Side-chain changes in a minibinder against a bacterial CoA-binding protein

The starting design is a helical minibinder of 74 residues that rests its first and third helices against a CoA-binding protein from the Terrabacteria group. All structures and effects on binding described here are computed, not measured.

Target sequence: MSVPEELPRSLRLLRDARRIAVVAHSPRLDRPWHAIASYLDDAGYEVSLVNPALDEALGRRCYDRVQELPHAVDLVDVFRLPWETPSVAEEAVAAGAGALWLQLGIVSRRAEAIARAGGLEVVMDRCTMVDHRRLVALGERAPRAP

Starting binder sequence: SEEIRRQKLEWIRRTLAAIAALLAANPNISEADLSPYHQRLLERMRGVVNGGDDPNDISTEEHEYLSDLLISLA

The predicted pose of the binder on its target:
């Protein structure tokens, strides 16, 4: 009897997520946080925005902190510098989020410790857009809408 | 603090290495194809890692643009 194939944990978290909060702090819309938030929105996730530098983006309100979101989210997708992420981890815990996801190049053992102590799953150093494309290639999620 | 200075240096070094690896893996783009701003940013960050420049002199925006460049190349 063959062993069932299992996705890596990061891909399983992204496959099963419905609500994603994108966390950034730049008011500039020509940066990856905005492009990836738009990508995830087009891919069928319920995307909320946490960005204290803006009142609105992608036709929706920007919130100042993760715990101010009107609903708990499955995944907090973080576009912040590593030394800024421990405070975001605290916000994600306070918000009752399912997972903390630090984007490609972002690793913080302190943020990881905070999030895990609060019961969250943690992914670091991965891009949600790249991983969604991999899920599509594996037949695990539908492509983003045209 | 000295801990934050060390964290910044380590992060710059790791991010430069990751950018170099992505460029090396993609035959359609090289460092010379990046914008003049990004080329100067990489030179400045190498000055920190290899040249002894102070990582605390790197602005928050410069760190963010380096992070952006990595994500954009992935």

On binder helix 1, Lys8 lies against target Trp83, and Arg14 forms a salt bridge with target Asp125. Between them, Trp11 covers target Leu81, Pro82 and Trp83 and hydrogen bonds to the backbone of target Gly105.

On helix 3, His63 also meets target Leu81 and Trp83. Binder Glu64, Tyr65 and Asp68 gather around target Arg31, with Glu64 also hydrogen bonding to target His25. Further along, binder Leu70 touches target Leu104, and Ile71 rests on target Pro32 and Phe79. Each step below alters the binder and is compared with the current lead, the best design up to that point.

The first step, p.Gln7Glu in helix 1, is predicted to be helpful. The glutamine only grazes target Trp83, whereas the glutamate settles against it. The two side chains are nearly the same size, so the gain may reflect the added charge or a small shift in how the helix sits. Glu7 is carried forward.

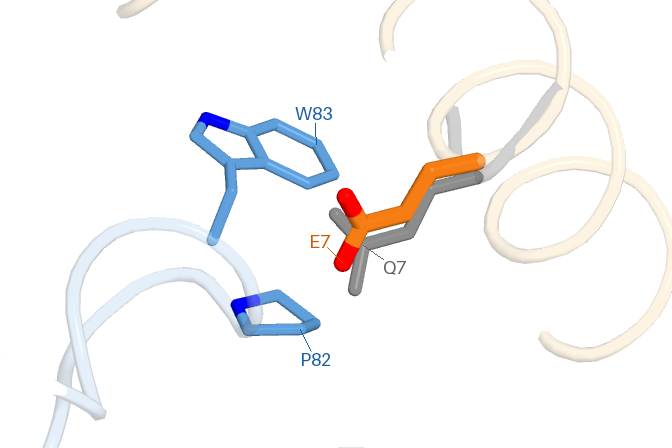
Binder p.Gln7Glu beside target Pro82 and Trp83, with the old side chain in gray, the new one in orange and target residues in blue. Here and below, any dashes link polar atoms that lie close in one sampled model; only those that persist from model to model count as bonds in the text.

Next is p.Thr60Arg/p.Asp68Gln in helix 3, a pair predicted to be very harmful. In the current lead, Thr60 hardly reaches target Leu81 and Glu84, while Asp68 forms a salt bridge with target Arg31 and lies on Pro32. The variant cannot be placed reliably on the target, so its contacts are unknown. Losing the acid is a plausible cost, but this step cannot separate the two substitutions. Both are dropped.

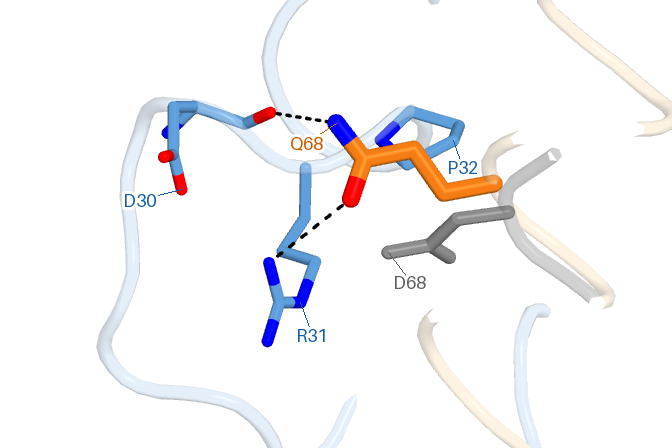
Binder p.Asp68Gln with target Asp30, Arg31 and Pro32.

Near the end of helix 3, p.Leu70Tyr is predicted to do considerable harm. Tyrosine keeps the leucine's contact with target Leu104 and adds Gly105. Elsewhere, binder Ile4 replaces Glu7 against target Trp83, Tyr65 leaves target Arg31, and Ile71 leaves target Phe79. Such scattered changes suggest that the larger ring fits only by shifting the binder. Leu70 stays.

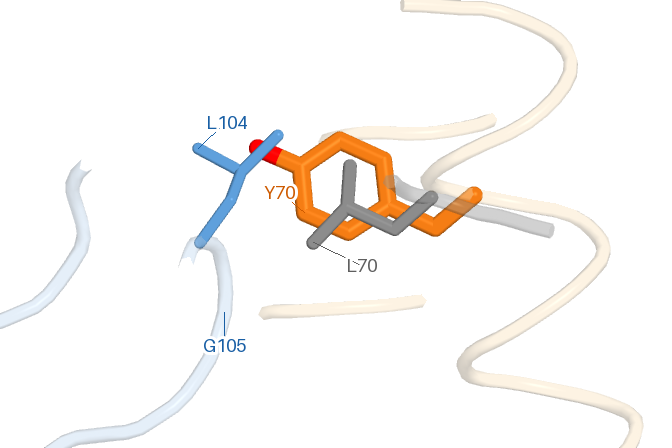
Binder p.Leu70Tyr with target Leu104 and Gly105.

The step p.Glu64Trp, in the middle of helix 3, is predicted to be strongly harmful. Glu64 pairs with target Arg31 and touches Leu81, although it sits near the like-charged target Glu84. Tryptophan spreads over target Phe79, Arg80 and Leu81 but cannot form the salt bridge. The wider contact apparently fails to compensate for the lost charge or the added bulk, and the glutamate is retained.

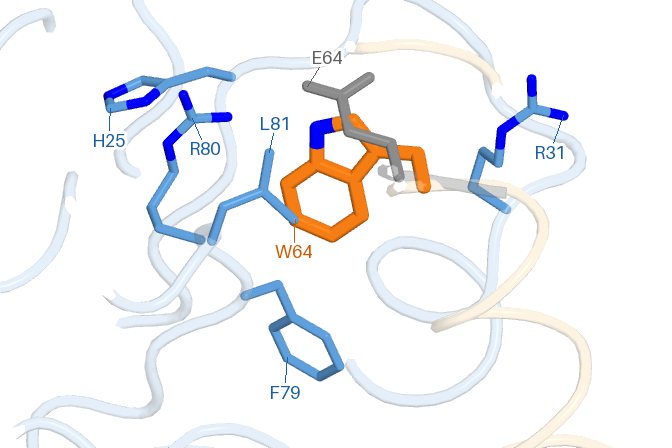
Binder p.Glu64Trp among target His25, Arg31, Phe79, Arg80 and Leu81.

One position along, p.Tyr65Trp is predicted to be harmless, with no real gain. Tyrosine lies against target Arg31, and tryptophan reaches both that residue and target Arg28, while binder Glu64 loses its salt bridge to Arg31. Aromatic rings often sit well against arginine, but here the gain and loss may cancel. The current lead is unchanged.

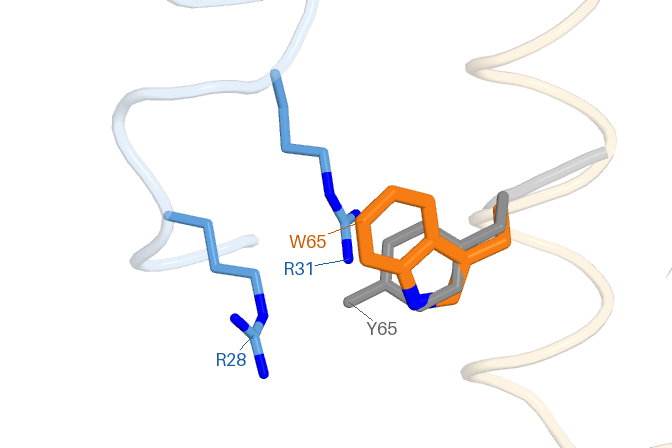
Binder p.Tyr65Trp with target Arg28 and Arg31.

For p.Ser67Val, also in helix 3, the predicted effect is severely harmful. The serine only brushes target Ile106, and the valine variant has no dependable bound arrangement to inspect. Valine is bulkier, branches close to the backbone and lacks a hydroxyl, so crowding is one possible cause. Ser67 is kept, a reminder that light contact need not mean spare room.

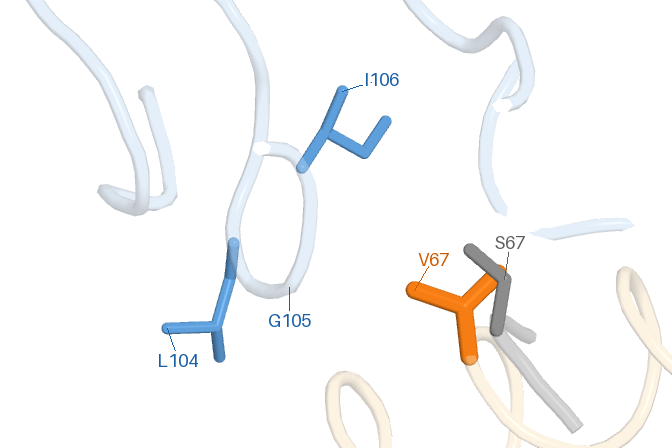
Binder p.Ser67Val near target Leu104, Gly105 and Ile106.

Together, p.Glu64Arg/p.Leu70Met are predicted to be very harmful. Arg64 gives up the salt bridge to target Arg31 for one to target Glu84, hydrogen bonds to target His25 and still touches Leu81. Met70 reaches target Gly105 as well as Leu104, and binder Glu61 and Tyr65 gain polar contacts with target Arg31. These contacts look attractive and do not explain the result. Neither substitution can be blamed alone, and neither is kept.

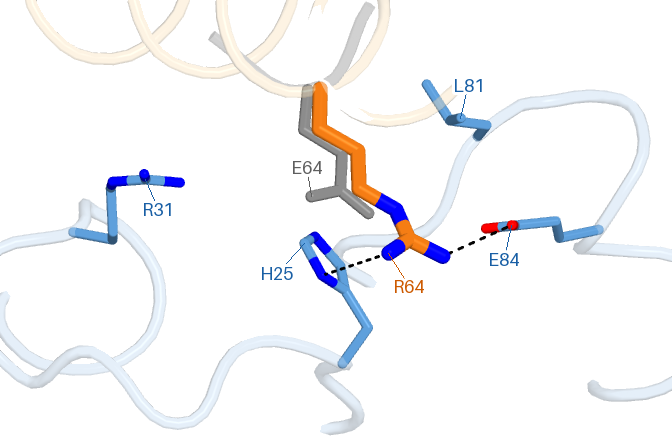
Binder p.Glu64Arg with target His25, Arg31, Leu81 and Glu84.

Shortening a helix 3 side chain with p.Leu70Val is predicted to be highly harmful. Valine still touches target Leu104, but binder Tyr65 comes away from target Arg31. Valine has less reach than leucine and is less comfortable in a helix, either of which could spoil the fit. The substitution is discarded.

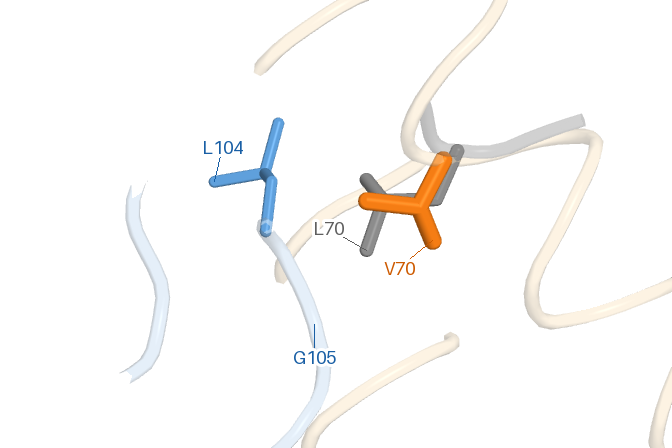
Binder p.Leu70Val against target Leu104 and Gly105.

The combination p.Asn26Asp/p.Tyr65Arg is predicted to help. Position 26 is in a binder loop and has no lasting target contact with either side chain. Arg65 lies against target Arg31 as the tyrosine did, despite their like charges. Binder Glu61 takes over from Glu64 in bridging to Arg31, and binder Ile71 gains contact with target Leu104. That rearrangement may account for the benefit, although neither substitution is tested alone. Both enter the current lead.

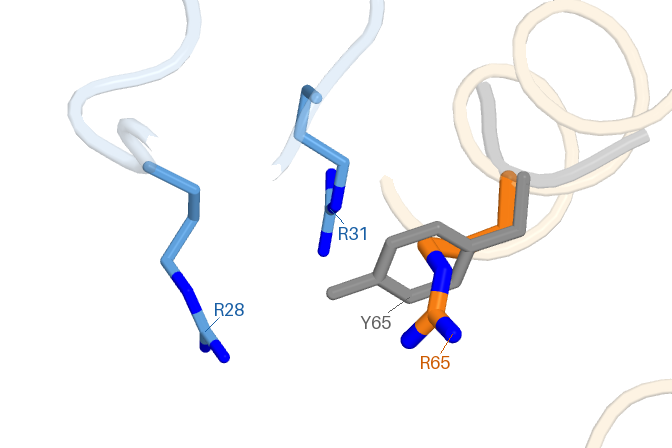
Binder p.Tyr65Arg with target Arg28 and Arg31.

Tried on this new background, p.Leu70Val is again predicted to be very harmful and is set aside. Both side chains touch target Leu104, and no other contact changes. The earlier loss at binder position 65 is therefore unlikely to be the whole explanation, and the shape or helical preference of leucine seems the better guess.

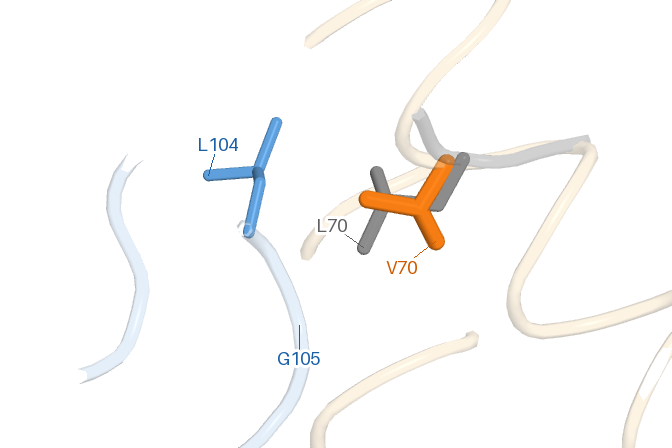
Binder p.Leu70Val beside target Leu104 and Gly105.

With p.Arg65Val, the prediction is for a large harmful effect. Arginine lies along target Arg31, whereas valine scarcely reaches it, and binder Ile71 loses target Leu104. Removing the neighboring positive charge brings no net benefit here. Lost packing could contribute, as could a beta-branched residue disturbing helix 3. Arg65 remains.

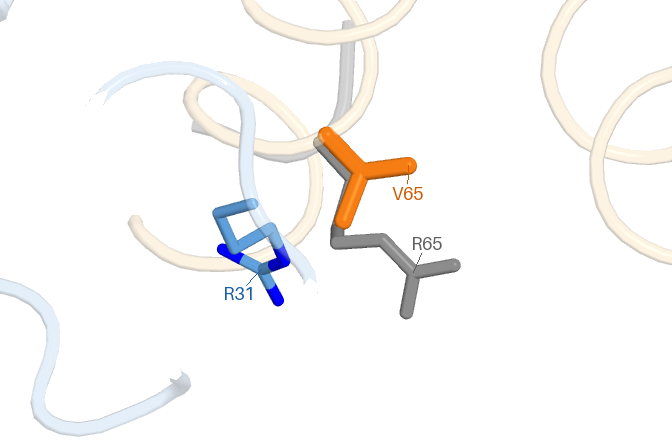
Binder p.Arg65Val with target Arg31.

Back in helix 1, p.Lys8Trp is predicted to be severely harmful. Lys8 rests on target Trp83, where a flexible chain with a positive tip can suit an aromatic face. No reliable placement emerges for the variant, so it is only an inference that a rigid double ring is too bulky here. The lysine stays.

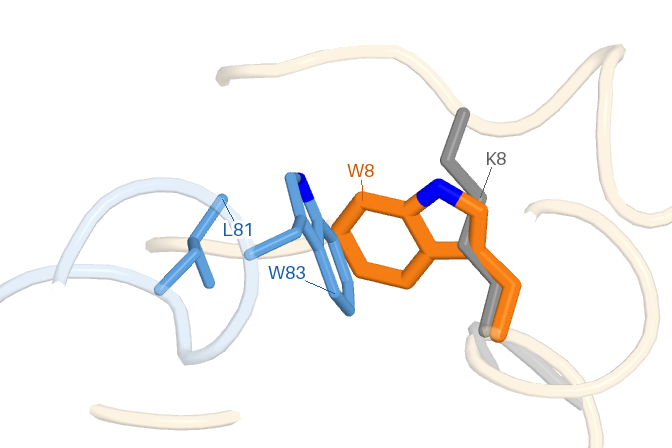
Binder p.Lys8Trp, laid onto the earlier design's pose, with target Leu81 and Trp83.

The charge reversal p.Glu7Arg is predicted to be harmful. Glutamate lies against target Trp83, while arginine finds no steady partner. Since glutamate also outperforms glutamine, this position seems to prefer a negative charge, and the current lead keeps it.

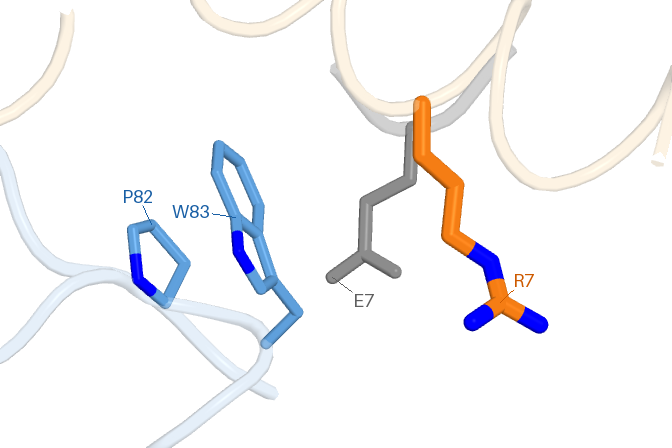
Binder p.Glu7Arg with target Pro82 and Trp83.

A turn further along helix 1, p.Trp11Phe is predicted to be helpful. Phenylalanine still covers target Leu81, Pro82 and Trp83 but cannot hydrogen bond to the target Gly105 backbone. Binder Glu3 gains a salt bridge with target Arg110, and Ile4 replaces Glu7 on target Trp83. Meanwhile, binder Arg65 and Ile71 lose their packing against target Arg31 and Leu104, respectively. The smaller ring may let helix 1 seat better, and the hydrogen bond appears dispensable. Phe11 is carried forward.

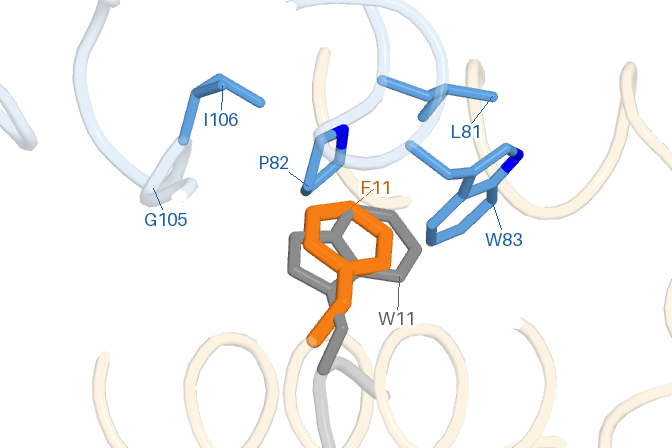
Binder p.Trp11Phe among target Leu81, Pro82, Trp83, Gly105 and Ile106.

In helix 3, p.Thr60Asp/p.His63Phe is predicted to be essentially neutral. Phe63 touches target Leu81 and Trp83 just as histidine does, which suggests that either ring can serve. Asp60 turns a marginal contact into a negative charge close to target Glu84. Both substitutions may be harmless, or their effects may offset each other. The pair is not adopted.

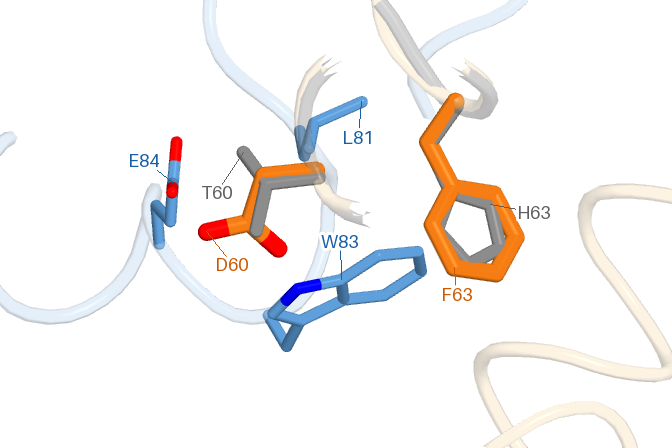
Binder p.Thr60Asp/p.His63Phe with target Leu81, Trp83 and Glu84.

The loop substitution p.Ile58Val is predicted to be harmless, leaving things about as they are. Neither side chain makes sustained contact with the target, so trimming one carbon presumably matters little to the interface. The current lead retains Ile58.

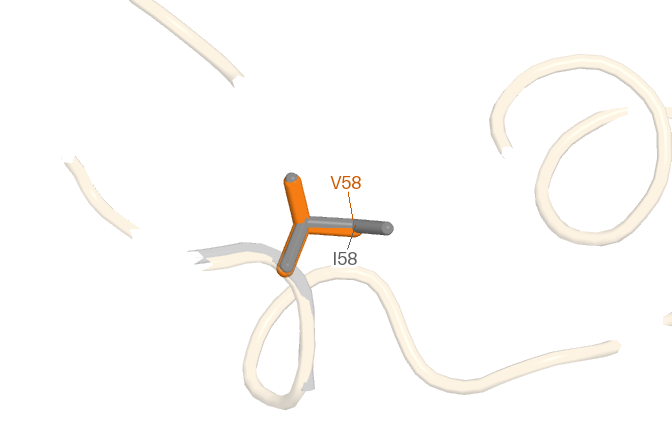
Binder p.Ile58Val, with no target residue close enough to be drawn.

On its own, p.Asp68Gln is predicted to be harmful. Glutamine preserves the packing against target Arg31 and Pro32 but loses the salt bridge to Arg31, and binder Glu61 loses its bridge too. This points to the charge as the useful feature, and Asp68 stays. The harm is smaller than when p.Thr60Arg accompanies it, though the two steps start from different designs.

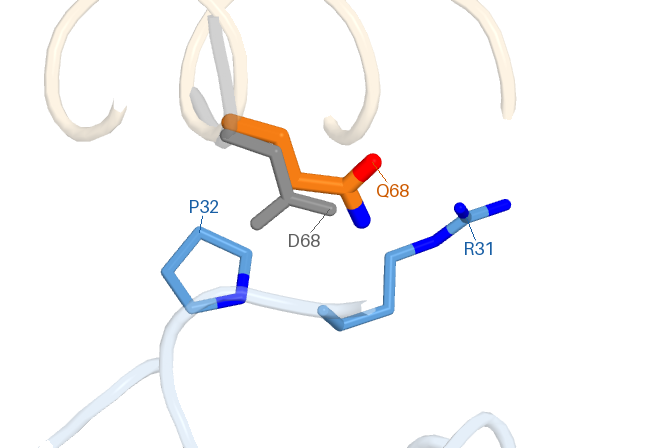
Binder p.Asp68Gln with target Arg31 and Pro32.

The step p.Arg65Ser is predicted to make little difference and is not carried forward. Arginine now merely sits near the like-charged target Arg31, and serine has no steady target contact. Binder Glu64 replaces Glu61 as a salt-bridge partner of Arg31 and is no longer near target Glu84, while Asp68 loses its packing on Arg31. Tolerance of serine suggests that valine's problem is branching more than shortness, although the background has changed since that step.

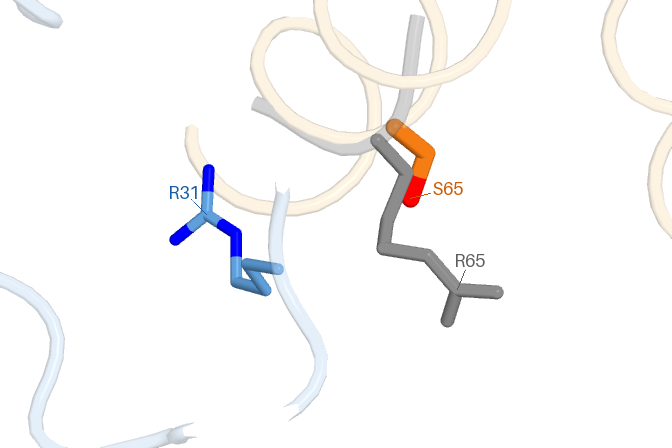
Binder p.Arg65Ser with target Arg31.

The best design overall carries p.Gln7Glu/p.Trp11Phe/p.Asn26Asp/p.Tyr65Arg. It is predicted to bind far better than the starting design, and its interface is modelled with confidence.

Final binder sequence: SEEIRREKLEFIRRTLAAIAALLAADPNISEADLSPYHQRLLERMRGVVNGGDDPNDISTEEHERLSDLLISLA

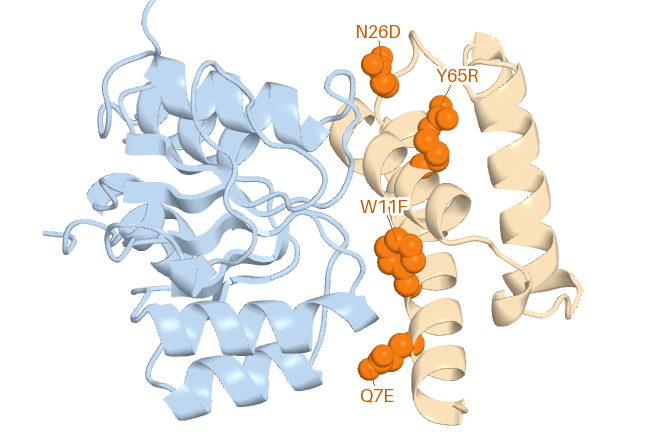
The whole final complex, with the target in pale blue, the binder in pale orange and side chains that differ from the start as orange spheres.

Against this target, the predictions favor a binder that covers the Leu81, Pro82 and Trp83 patch with moderately sized side chains. Binder Phe11 spans all three residues and is preferred to tryptophan, supported by Ile4, Lys8 and a ring at position 63. At the end of helix 3, binder Leu70 meets target Leu104 and is strongly preferred to tyrosine or valine, while Ile71 covers target Pro32 and Phe79.

Around that packing, the predictions favor acids facing the target's arginines. Binder Asp68 pairs with target Arg31, joined by Glu61 or Glu64, and in the final design binder Glu3 and Glu7 both pair with target Arg110. Binder Arg14 touches target Val107 and bridges to Asp125, though no step tests it. Position 65 is more permissive and need not make contact.

The things to avoid, by these predictions, are tryptophan at binder positions 8 and 64, valine at 65, 67 and 70, tyrosine at 70, and loss of the negative charge at 7 or 68. A side chain that touches more of this target is not necessarily favored over one whose size and charge suit its place.